# A nanobody on a Fis family transcriptional regulator from Psychrosphaera: the interface, position by position

## The covered surface

The binder covers a mostly apolar patch of the target, where two helical stretches meet a short strand. Tryptophans, leucines and a methionine supply the greasy area. Acidic side chains sit around it, and a glycine- and asparagine-containing loop closes one side. The target is a Fis family transcriptional regulator from Psychrosphaera, and the sequence used may be one domain of it. The binder is a nanobody, numbered sequentially along the chain shown.

Every structure and every ranking below is a model's prediction about the interface; nothing was measured in a laboratory.

Target sequence: MRKTDKKIDNQIRQILTELCEDYFESVSGFKWLTHLVDYSNFPSSLKVICIFEQQSDIDQFLSFPTTANINQIQLLSVLNKKLTDVAIKIKKLDKLMQFDNEMSCLTEHNGNWANRLKTSY

Starting nanobody: QVQLVESGGGLVQAGGSLRLSCAASGFTFRKGTMHWYRQAPGKEREWVAAIISSSGYTHYADSVKGRFTISRDNAKNTVYLQMNSLKPEDTAVYYCNVQIYSRYGPVEDYWGQGTQVTVSS

This is the structural model for those sequences.
């Protein structure tokens, strides 16, 4: 990892820590999040993977089956603002956020998050 | 610093039982996934069982389902593998593995040194 990539990565880590503290603290079923990035294709490759306990918690958060995705819209707005404040401009915001869950990782990848994140994203 | 210490291995006759222990230190037990793996001579390491530390949900390899039980004791920061109805095919070095994550990633992956289980016919 290049020196400048490490600096950018640290900025992203700080932003995501703030997002967890300011936004996700009160979100039912949320467990943890991480980011994935290929710095040879930055910022387009940046993904934020939000991990909930199970799929039904994701569905509830996204207000499925309703047409109102207010929680997702608010989350993307907050995250995009934080990224823009450090000059990271995302062209396709709808591809920035991904949602996953502990139960699917347990049954599909034997609870191995390192493997699931490497092979599925 | 995360440390994993396995114990409880040994020699047992087919049909017998053993209980493996893995004492973990250096992390909050509620923020990870614990696994048992095994490796027989001349074979690749294979996954045996997993438990999500926070929820207690478990998953097992087909070869051990119904015979082995993974559990944890949060107060002792310890994960267990109760092995019943042991077969000579269960002979292997058994490894404890912990994948640790916080509210914000990355996933950290730690291994114990292993404990030998030998099942005689």
């Amino acid at each position: 990892m290049r020196k400048t990539d490490k600096k950018i990565d640290n900025q992203i880590r700080q932003i995501l820590t703030e997002l967890c503290e300011d936004y996700f603290e009160s979100v039912s079923g949320f467990k943890w999040l991480t980011h994935l990035v290929d710095y040879s294709n930055f910022p387009s490759s940046l993904k934020v993977i939000c991990i909930f306990e199970q799929q039904s918690d994701i569905d509830q958060f996204l207000s499925f089956p309703t047409t109102a995705n207010i929680n997702q819209i608010q989350l993307l707005s907050v995250l995009n603002k934080k990224l823009t404040d450090v000059a990271i401009k995302i062209k396709k915001l709808d591809k920035l956020m991904q949602f996953d869950n502990e139960m699917s990782c347990l049954t599909e990848h034997n609870g191995n998050w390192a493997n699931r994140l490497k092979t599925s994203y | 610093q995360v440390q994993l210490v396995e114990s409880g291995g040994g020699l047992v006759q087919a049909g017998g039982s053993l209980r493996l222990s893995c004492a973990a230190s250096g992390f909050t037990f509620r923020k990870g996934t614990m696994h048992w793996y095994r490796q027989a001579p001349g074979k690749e390491r294979e996954w045996v069982a997993a438990i999500i530390s926070s929820s207690g949900y478990t998953h097992y390899a087909d070869s051990v389902k119904g015979r082995f039980t993974i559990s944890r004791d949060n107060a002792k920061n310890t994960v267990y593998l109760q092995m019943n109805s042991l077969k000579p095919e269960d002979t292997a070095v058994y490894y404890c593995n912990v994948q640790i994550y916080s509210r914000y990633g990355p996933v950290e992956d730690y291994w114990g040194q292993g404990t030998q289980v030998t099942v005689s016919s």

In the starting model, the binder's CDR3 did much of the work. R103 paired its charge with target E25 and lay against target C20, while Y104 hydrogen-bonded to target R13 and H35 and covered R13 and L16. Y101 sat on target W32 and W113 and hydrogen-bonded to E102. The backbones of R103 and G105 paired with that of target L33. From CDR1, binder H35 hydrogen-bonded to the backbone of target N110 and G111. From CDR2, I52, Y57 and H59 covered the helix carrying target E102, M103 and L106. Both chains have a residue 31 and a residue 35, so the owner is always stated for those.

## The CDR3 tip and the CDR2 edge

Step 1 combined S55A in CDR2 with R103L in CDR3. The pair ranked far worse than the starting design, which stayed the running best. Before the change, S55 made only slight contact with target E53, whereas R103 held the salt bridge to E25, the contact with C20 and the backbone pairing with L33. Leucine cannot carry the charge that answered E25, which may have contributed. The model could not place the altered binder reliably, however, so the contacts do not divide the blame.

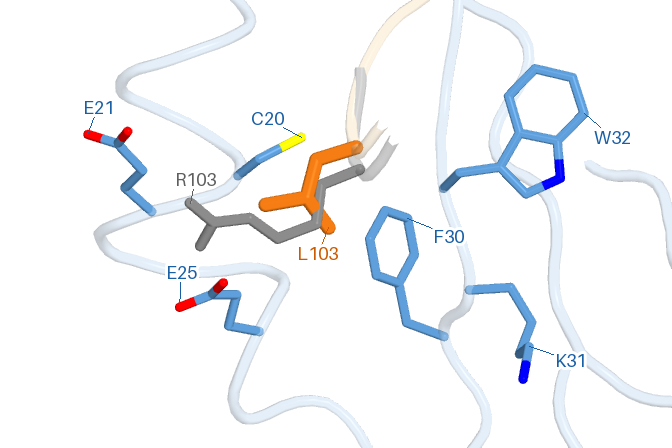
Close-up of R103L, with the old side chain in gray, the new one in orange and target residues including C20, E25 and W32 in blue. Dashes in these pictures mark polar contacts in a single prediction; a bond that most other predictions lack is treated as absent in the text.

Step 2 was a single substitution in CDR3, Y104Q. It ranked better and became the running best. The tyrosine's hydrogen bonds to target R13 and H35 disappeared, as did its contact with R13. The glutamine still lay against L16, added T17 and L33, and hydrogen-bonded to T17. Elsewhere, the side chain of R103 gained a hydrogen bond to the backbone of target K31. A plausible reason is that glutamine's polar end suits the hydroxyl-bearing T17 while the rest of its chain stays against apolar neighbors.

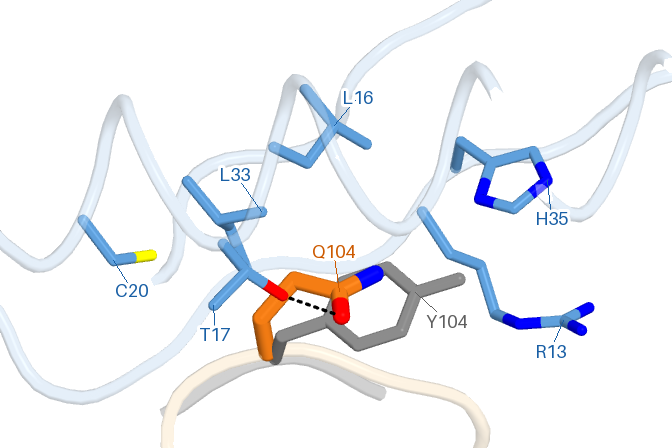
Close-up of Y104Q, with target residues R13, L16, T17, C20, L33 and H35.

Step 3 applied Y57F + V107P, one substitution in CDR2 and one in CDR3. It was a poorer predicted binder than the running best and was not kept. The direct contacts did not shrink: F57 touched target L106 and T107 as well as M103, and P107 touched W113 as well as W32. The losses came in CDR1, where T33 left target G111 and binder H35 lost its hydrogen bonds to the backbone of N110 and G111. Those lost polar contacts probably mattered, but nothing here shows which substitution caused them.

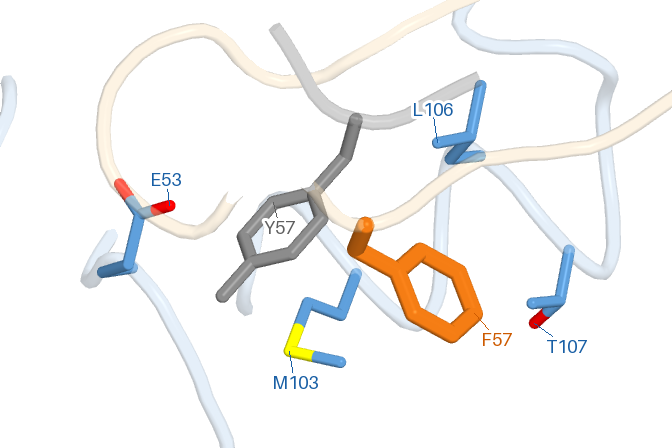
Close-up of Y57F, with target residues E53, M103, L106 and T107.

Step 4 paired Y57F with R103G. The combination ranked worse, and the running best stood. F57 remained on target M103, as the tyrosine had. At 103, the arginine had bridged to E25, covered C20 and F30, and bonded to the backbone of target K31; the glycine made only slight contact with L33. S54 and S55 gained hydrogen bonds to target E53, and Q104 moved against R13, but T33 lost G111 and Q99 lost its bond to the backbone of A114. Glycine has no side chain with which to answer E25's charge, a likely part of the cost in this setting.

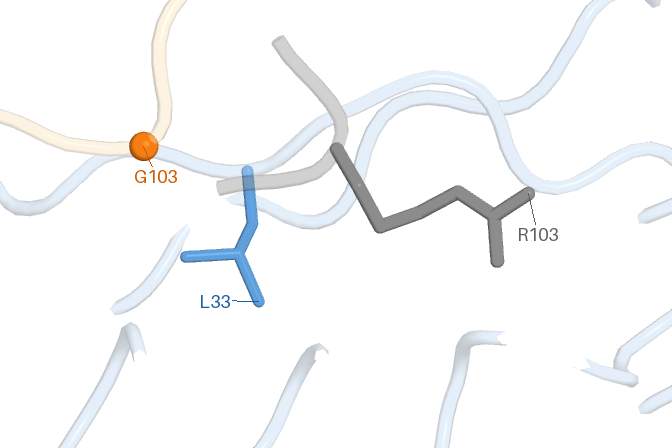
Close-up of R103G, with the old binder laid onto the new pose and target residue L33 drawn.

Step 5 joined Y101I to R103G, both in CDR3. It ranked far worse, leaving the running best unchanged. Y101 had been lying on target W32 and hydrogen-bonding to E102, next to the arginine's contacts just described. Isoleucine cannot make a side-chain hydrogen bond, and glycine removes a charge, so polar contacts may have been missed at both places. With no dependable placement of the binder, that remains a guess.

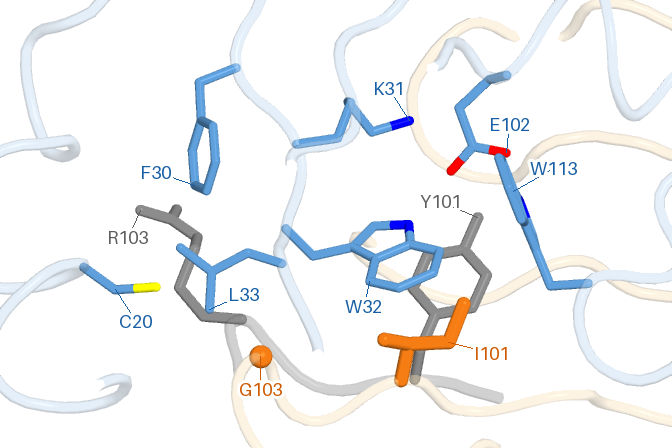
Close-up of Y101I and R103G, with target residues including W32, L33, E102 and W113.

## Around W32 and the acidic residues

Step 6 put Y101I together with S102G. This pair ranked better and replaced the running best, so I101 and G102 were carried forward alongside Q104. I101 kept no lasting contact with the target, and G102 only grazed target K31 and W32. The gains lay in neighboring loops: T33 hydrogen-bonded to target E102, taking over a partner Y101 had served, while S54 and S55 both hydrogen-bonded to E53. T33's contact with G111, Q99's bond to the A114 backbone and Q104's contact with T17 were lost in exchange. Small hydroxyl side chains facing acidic residues offer a sensible chemical reason, though the two substitutions cannot be separated.

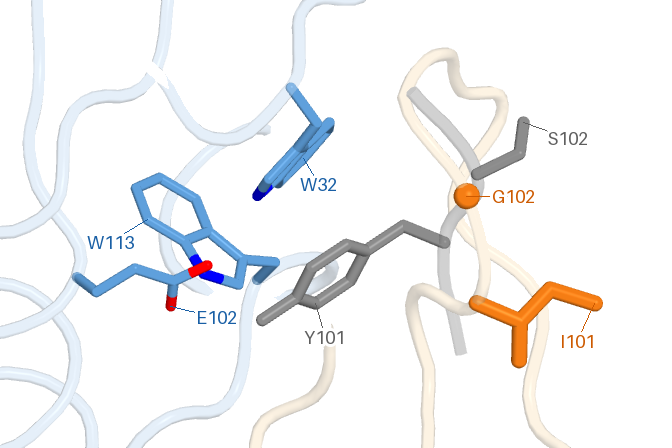
Close-up of Y101I and S102G, with target residues W32, E102 and W113.

Step 7 tested T33Q + S55A, in CDR1 and CDR2. The result was a far poorer predicted binder, and neither substitution was retained. Q33 kept the hydrogen bond to target E102, and Y37 gained one to N112. A55, lacking a hydroxyl, lost the bond S55 had made to E53. That loss may have hurt, but it seems small beside so large a fall, and the contacts leave much of the result unexplained.

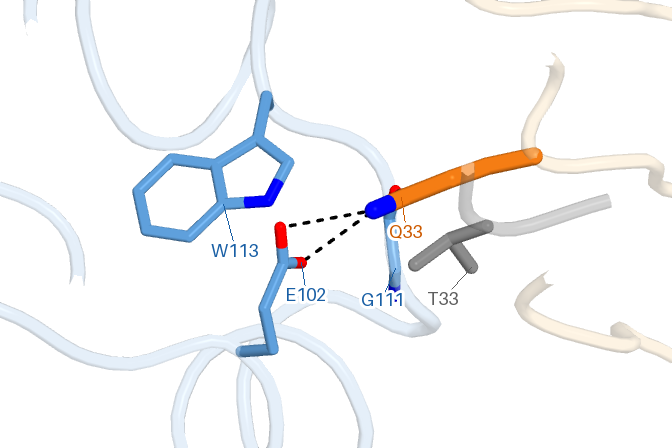
Close-up of T33Q, with target residues E102, G111 and W113.

Step 8 introduced two acids, Y57E and R103E. The change was computed to be strongly unfavorable, ranking far worse than the running best, which was kept. Y57 had rested on target M103; E57 merely grazed L106. R103 had covered C20, bonded to the backbone of target K31 and paired backbones with L33; E103 was left with faint contact at R13 and T17. New hydrogen bonds to N112 and the A114 backbone did not offset the loss of T33's bond to E102 and S54's to target K31. Added negative charge near a surface already bearing E25, E53 and E102 is the likeliest problem.

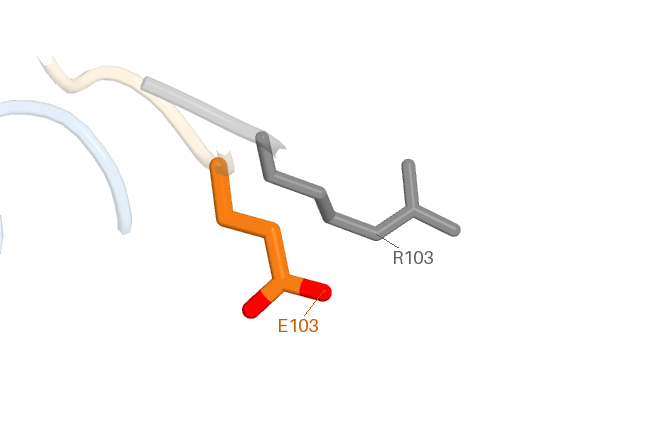
Close-up of R103E, with the old binder laid onto the new pose and no target residue close enough to be drawn.

Step 9 placed larger side chains in CDR3 with R103F + G105N. It ranked far worse, and the running best remained in place. F103 did find apolar company at target T17 and C20, and I101 came to rest on W32. Yet the backbone pairing with target L33 vanished at both 103 and 105, N105 touched R13 and T34 only lightly, and Q104 lost its contact with L33. The added bulk probably disturbed the backbone pairing, though the shares of the two substitutions are unknown.

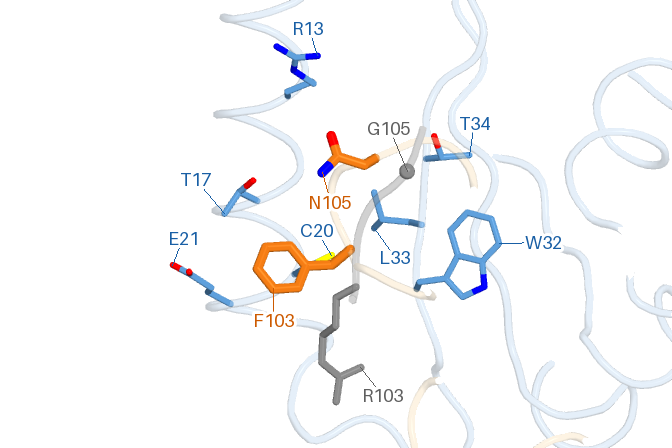
Close-up of R103F and G105N, with target residues including R13, T17, C20, L33 and T34.

## CDR1 and CDR2 beside the glycine loop

Step 10 swapped in H35I and Y57F. The design ranked about level with the running best, so the earlier design was kept. I35 still lay against target G111 but gave up the hydrogen bonds that binder H35 had made to the backbone of N110 and G111. F57 stayed on M103 and also reached target Q54, while Q99 regained its bond to the A114 backbone. Phenylalanine keeps tyrosine's aromatic surface, and the tyrosine had no recorded hydrogen bond to lose, which may be why this pair cost so little.

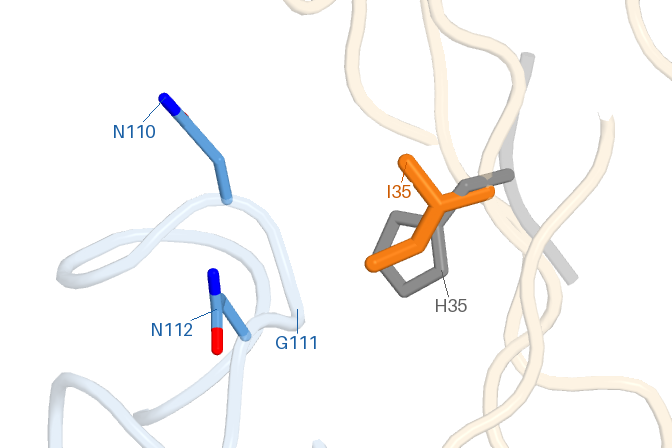
Close-up of H35I, with target residues N110, G111 and N112.

Step 11 tried H35Q with T58L. It ranked far worse and was set aside. Q35 only brushed target N110, losing both the backbone hydrogen bonds and the contact with G111. L58 made no lasting contact where T58 had slightly touched L106. T33's bond to E102, S54's bond to E53 and I100's contact with W32 also went. Since I35 had kept its place on G111 and Q35 had not, apolar or aromatic surface may suit this spot better than a flexible amide, but T58L could share the blame.

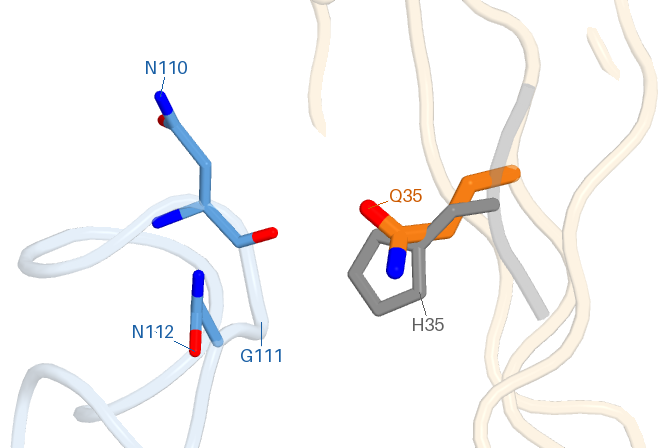
Close-up of H35Q, with target residues N110, G111 and N112.

Step 12 brought S55D and P106I together. The outcome was far worse than the running best, which did not change. S55 had hydrogen-bonded to target E53, and P106 had lain against R13. An aspartate beside E53 sets two negative charges close together, a probable source of trouble. The binder could not be placed with confidence, so the effect of P106I is not visible.

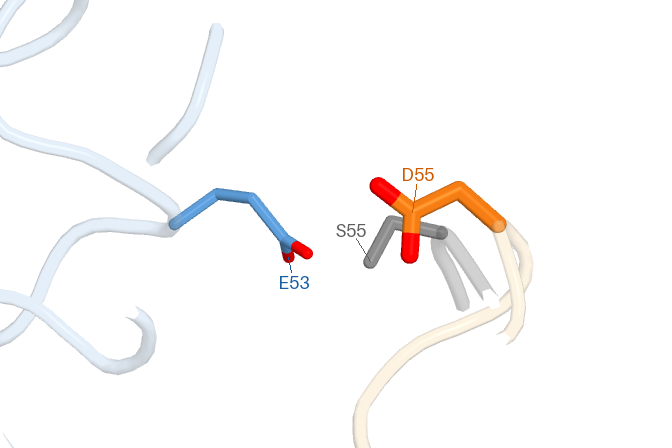
Close-up of S55D, with target residue E53.

## Along CDR3, from I100 to V107

Step 13 changed adjacent CDR3 residues with P106Q + V107M. It proved a far poorer predicted binder, and the running best was retained. Q106 lost P106's contact with target R13. M107 held W113 and A114 but let go of W32, and I100 also left W32. T33's bond to E102 and H59's contact with N110 were lost too, despite new contacts from I101 to W32 and Q104 to T17. Replacing compact apolar side chains with longer ones, one of them polar, may have loosened the fit around W32.

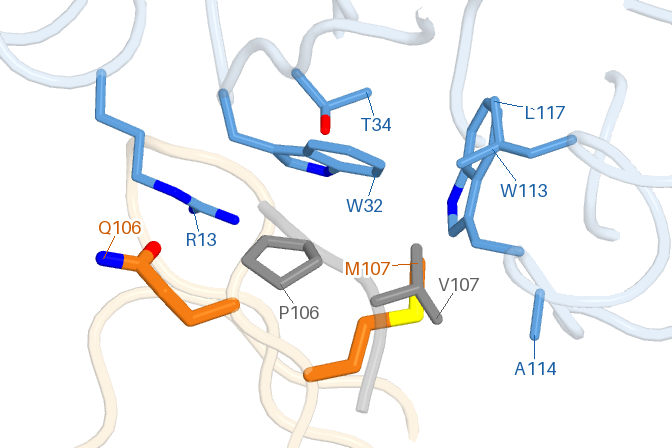
Close-up of P106Q and V107M, with target residues including R13, W32, W113 and A114.

Step 14 made one substitution, I100V. Its rank was about equal to that of the running best, and it was not carried forward. V100 stayed against target W32, just as I100 had, and Q99 gained a hydrogen bond to the A114 backbone. The two side chains are both apolar and differ little in size, which fits the near-identical result.

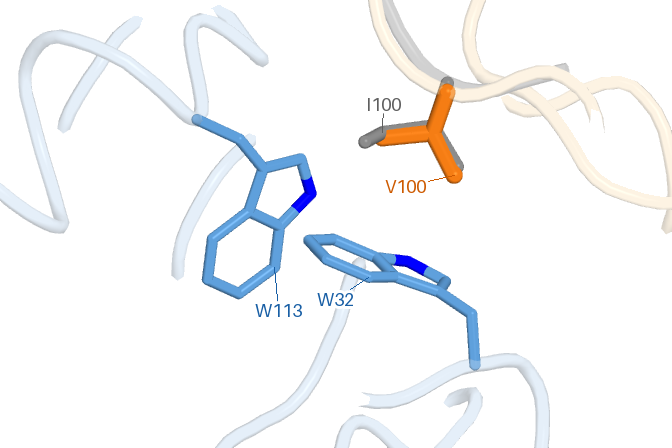
Close-up of I100V, with target residues W32 and W113.

Step 15 joined A50L in CDR2 to Q104H in CDR3. The pair ranked far worse and left the running best untouched. A50 had only slight contact with target L106 and N110. Q104 had been busier, hydrogen-bonding to T17 and the backbone of R13 and lying against L16 and L33. Leucine's greater size may have crowded a close-fitting position, but the model gave no reliable placement and the contacts cannot say which change did the harm.

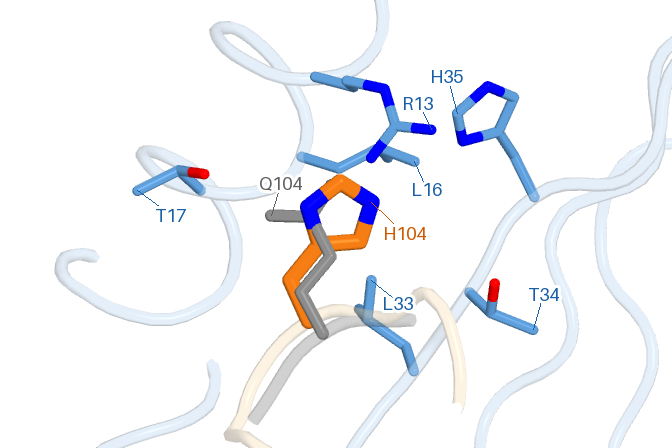
Close-up of Q104H, with target residues including L16, T17, L33 and H35.

Step 16 combined R103G with Q104Y. It ranked better and became the running best. G103 gave up the arginine's side-chain contacts but kept the backbone pairing with target L33. Y104 covered R13, L16, T17, C20, L33 and T34 and hydrogen-bonded to target H35. Binder K31 now formed a salt bridge with target E25 and bonded to the backbone of target K31, while S54 settled against target K31; Q99 lost its contact with N112. The broad aromatic surface of tyrosine, together with a new positive partner for E25, probably made the glycine affordable here. R103G had ranked below the running best in both earlier pairings, each with Q104 present.

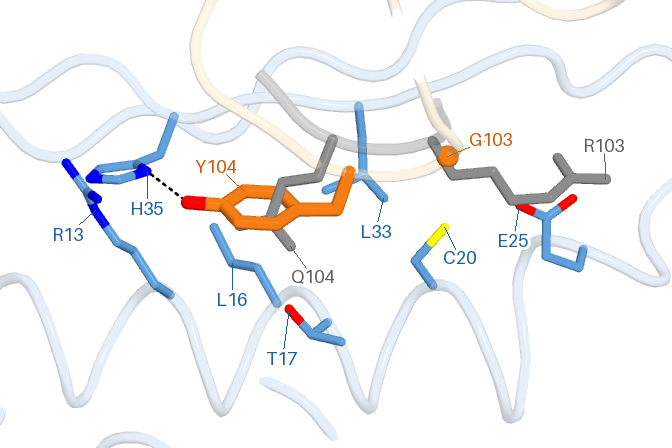
Close-up of R103G and Q104Y, with target residues including L16, C20, E25, L33 and H35.

Step 17 applied I100V + G105V. This was a far poorer predicted binder than the running best, which stayed as it was. V100 kept target W32 and W113, and V105 kept its backbone hydrogen bonds to L33 and T34 while adding contact with W32. What disappeared was binder K31's salt bridge with E25, its bond to the backbone of target K31, and S54's contact with target K31. Because I100V alone had been nearly neutral, suspicion falls on the added bulk at 105, although that earlier test was made in a different background.

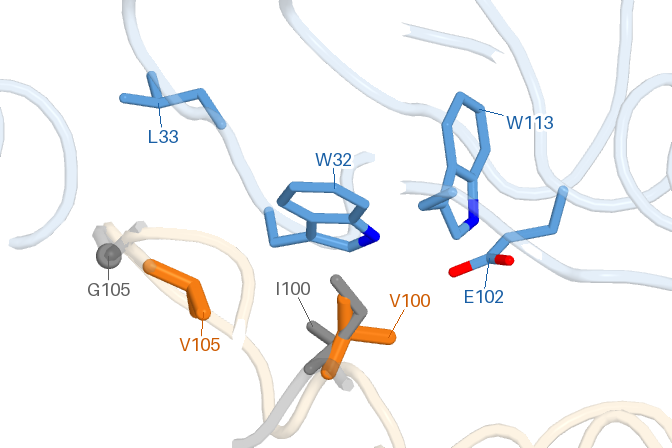
Close-up of I100V and G105V, with target residues W32, L33, E102 and W113.

## The best design overall

The design from step 16 was the best overall and ranked far better than the start. It differs by Y101I + S102G + R103G; position 104 is tyrosine again, as it was at the outset.

Best nanobody: QVQLVESGGGLVQAGGSLRLSCAASGFTFRKGTMHWYRQAPGKEREWVAAIISSSGYTHYADSVKGRFTISRDNAKNTVYLQMNSLKPEDTAVYYCNVQIIGGYGPVEDYWGQGTQVTVSS

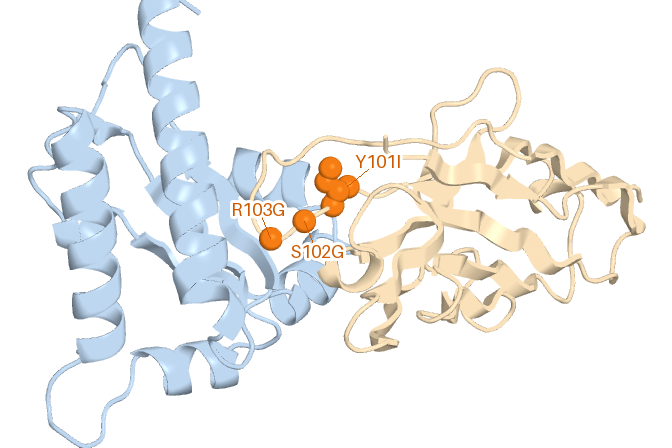
The whole final complex, with the target in pale blue, the binder in pale orange and the side chains that differ from the start as orange spheres.

## What this target wants from a binder

The predictions favor a CDR3 that lies close to the target, with Y104 as its broad aromatic contact over R13, L16, T17, C20, L33 and T34. Glutamine at 104 was better in the original setting, but tyrosine won once paired with G103, so 103 and 104 are best considered together. Leucine, glutamate and phenylalanine at 103 all came with large predicted losses, each alongside another substitution. A small residue at 105 looks safest, as asparagine and valine both appeared in much poorer designs.

Around target W32 and W113, compact apolar side chains are favored: isoleucine or valine at 100, and valine at 107. P106 is worth keeping for now, since both designs that replaced it fell far, though never as a lone change. Position 101 need not touch the target at all, provided its neighbors compensate.

The acidic residues call for positive or hydroxyl-bearing partners. Binder K31 answers E25 in the best model, and S54 hydrogen-bonds to E53. Serine at 55 is the cautious choice, because designs with alanine or aspartate there did much worse. New acids near this surface are best avoided.

On the helix bearing M103 and L106, an aromatic residue at 57 is favored over glutamate, and phenylalanine appears tolerable. Beside G111, binder H35 is a sound default; isoleucine was part of a near-neutral pair, glutamine of a much poorer one. Most of these lessons come from paired substitutions, so single changes at 55, 103, 105 and 106 would be the most informative to test next.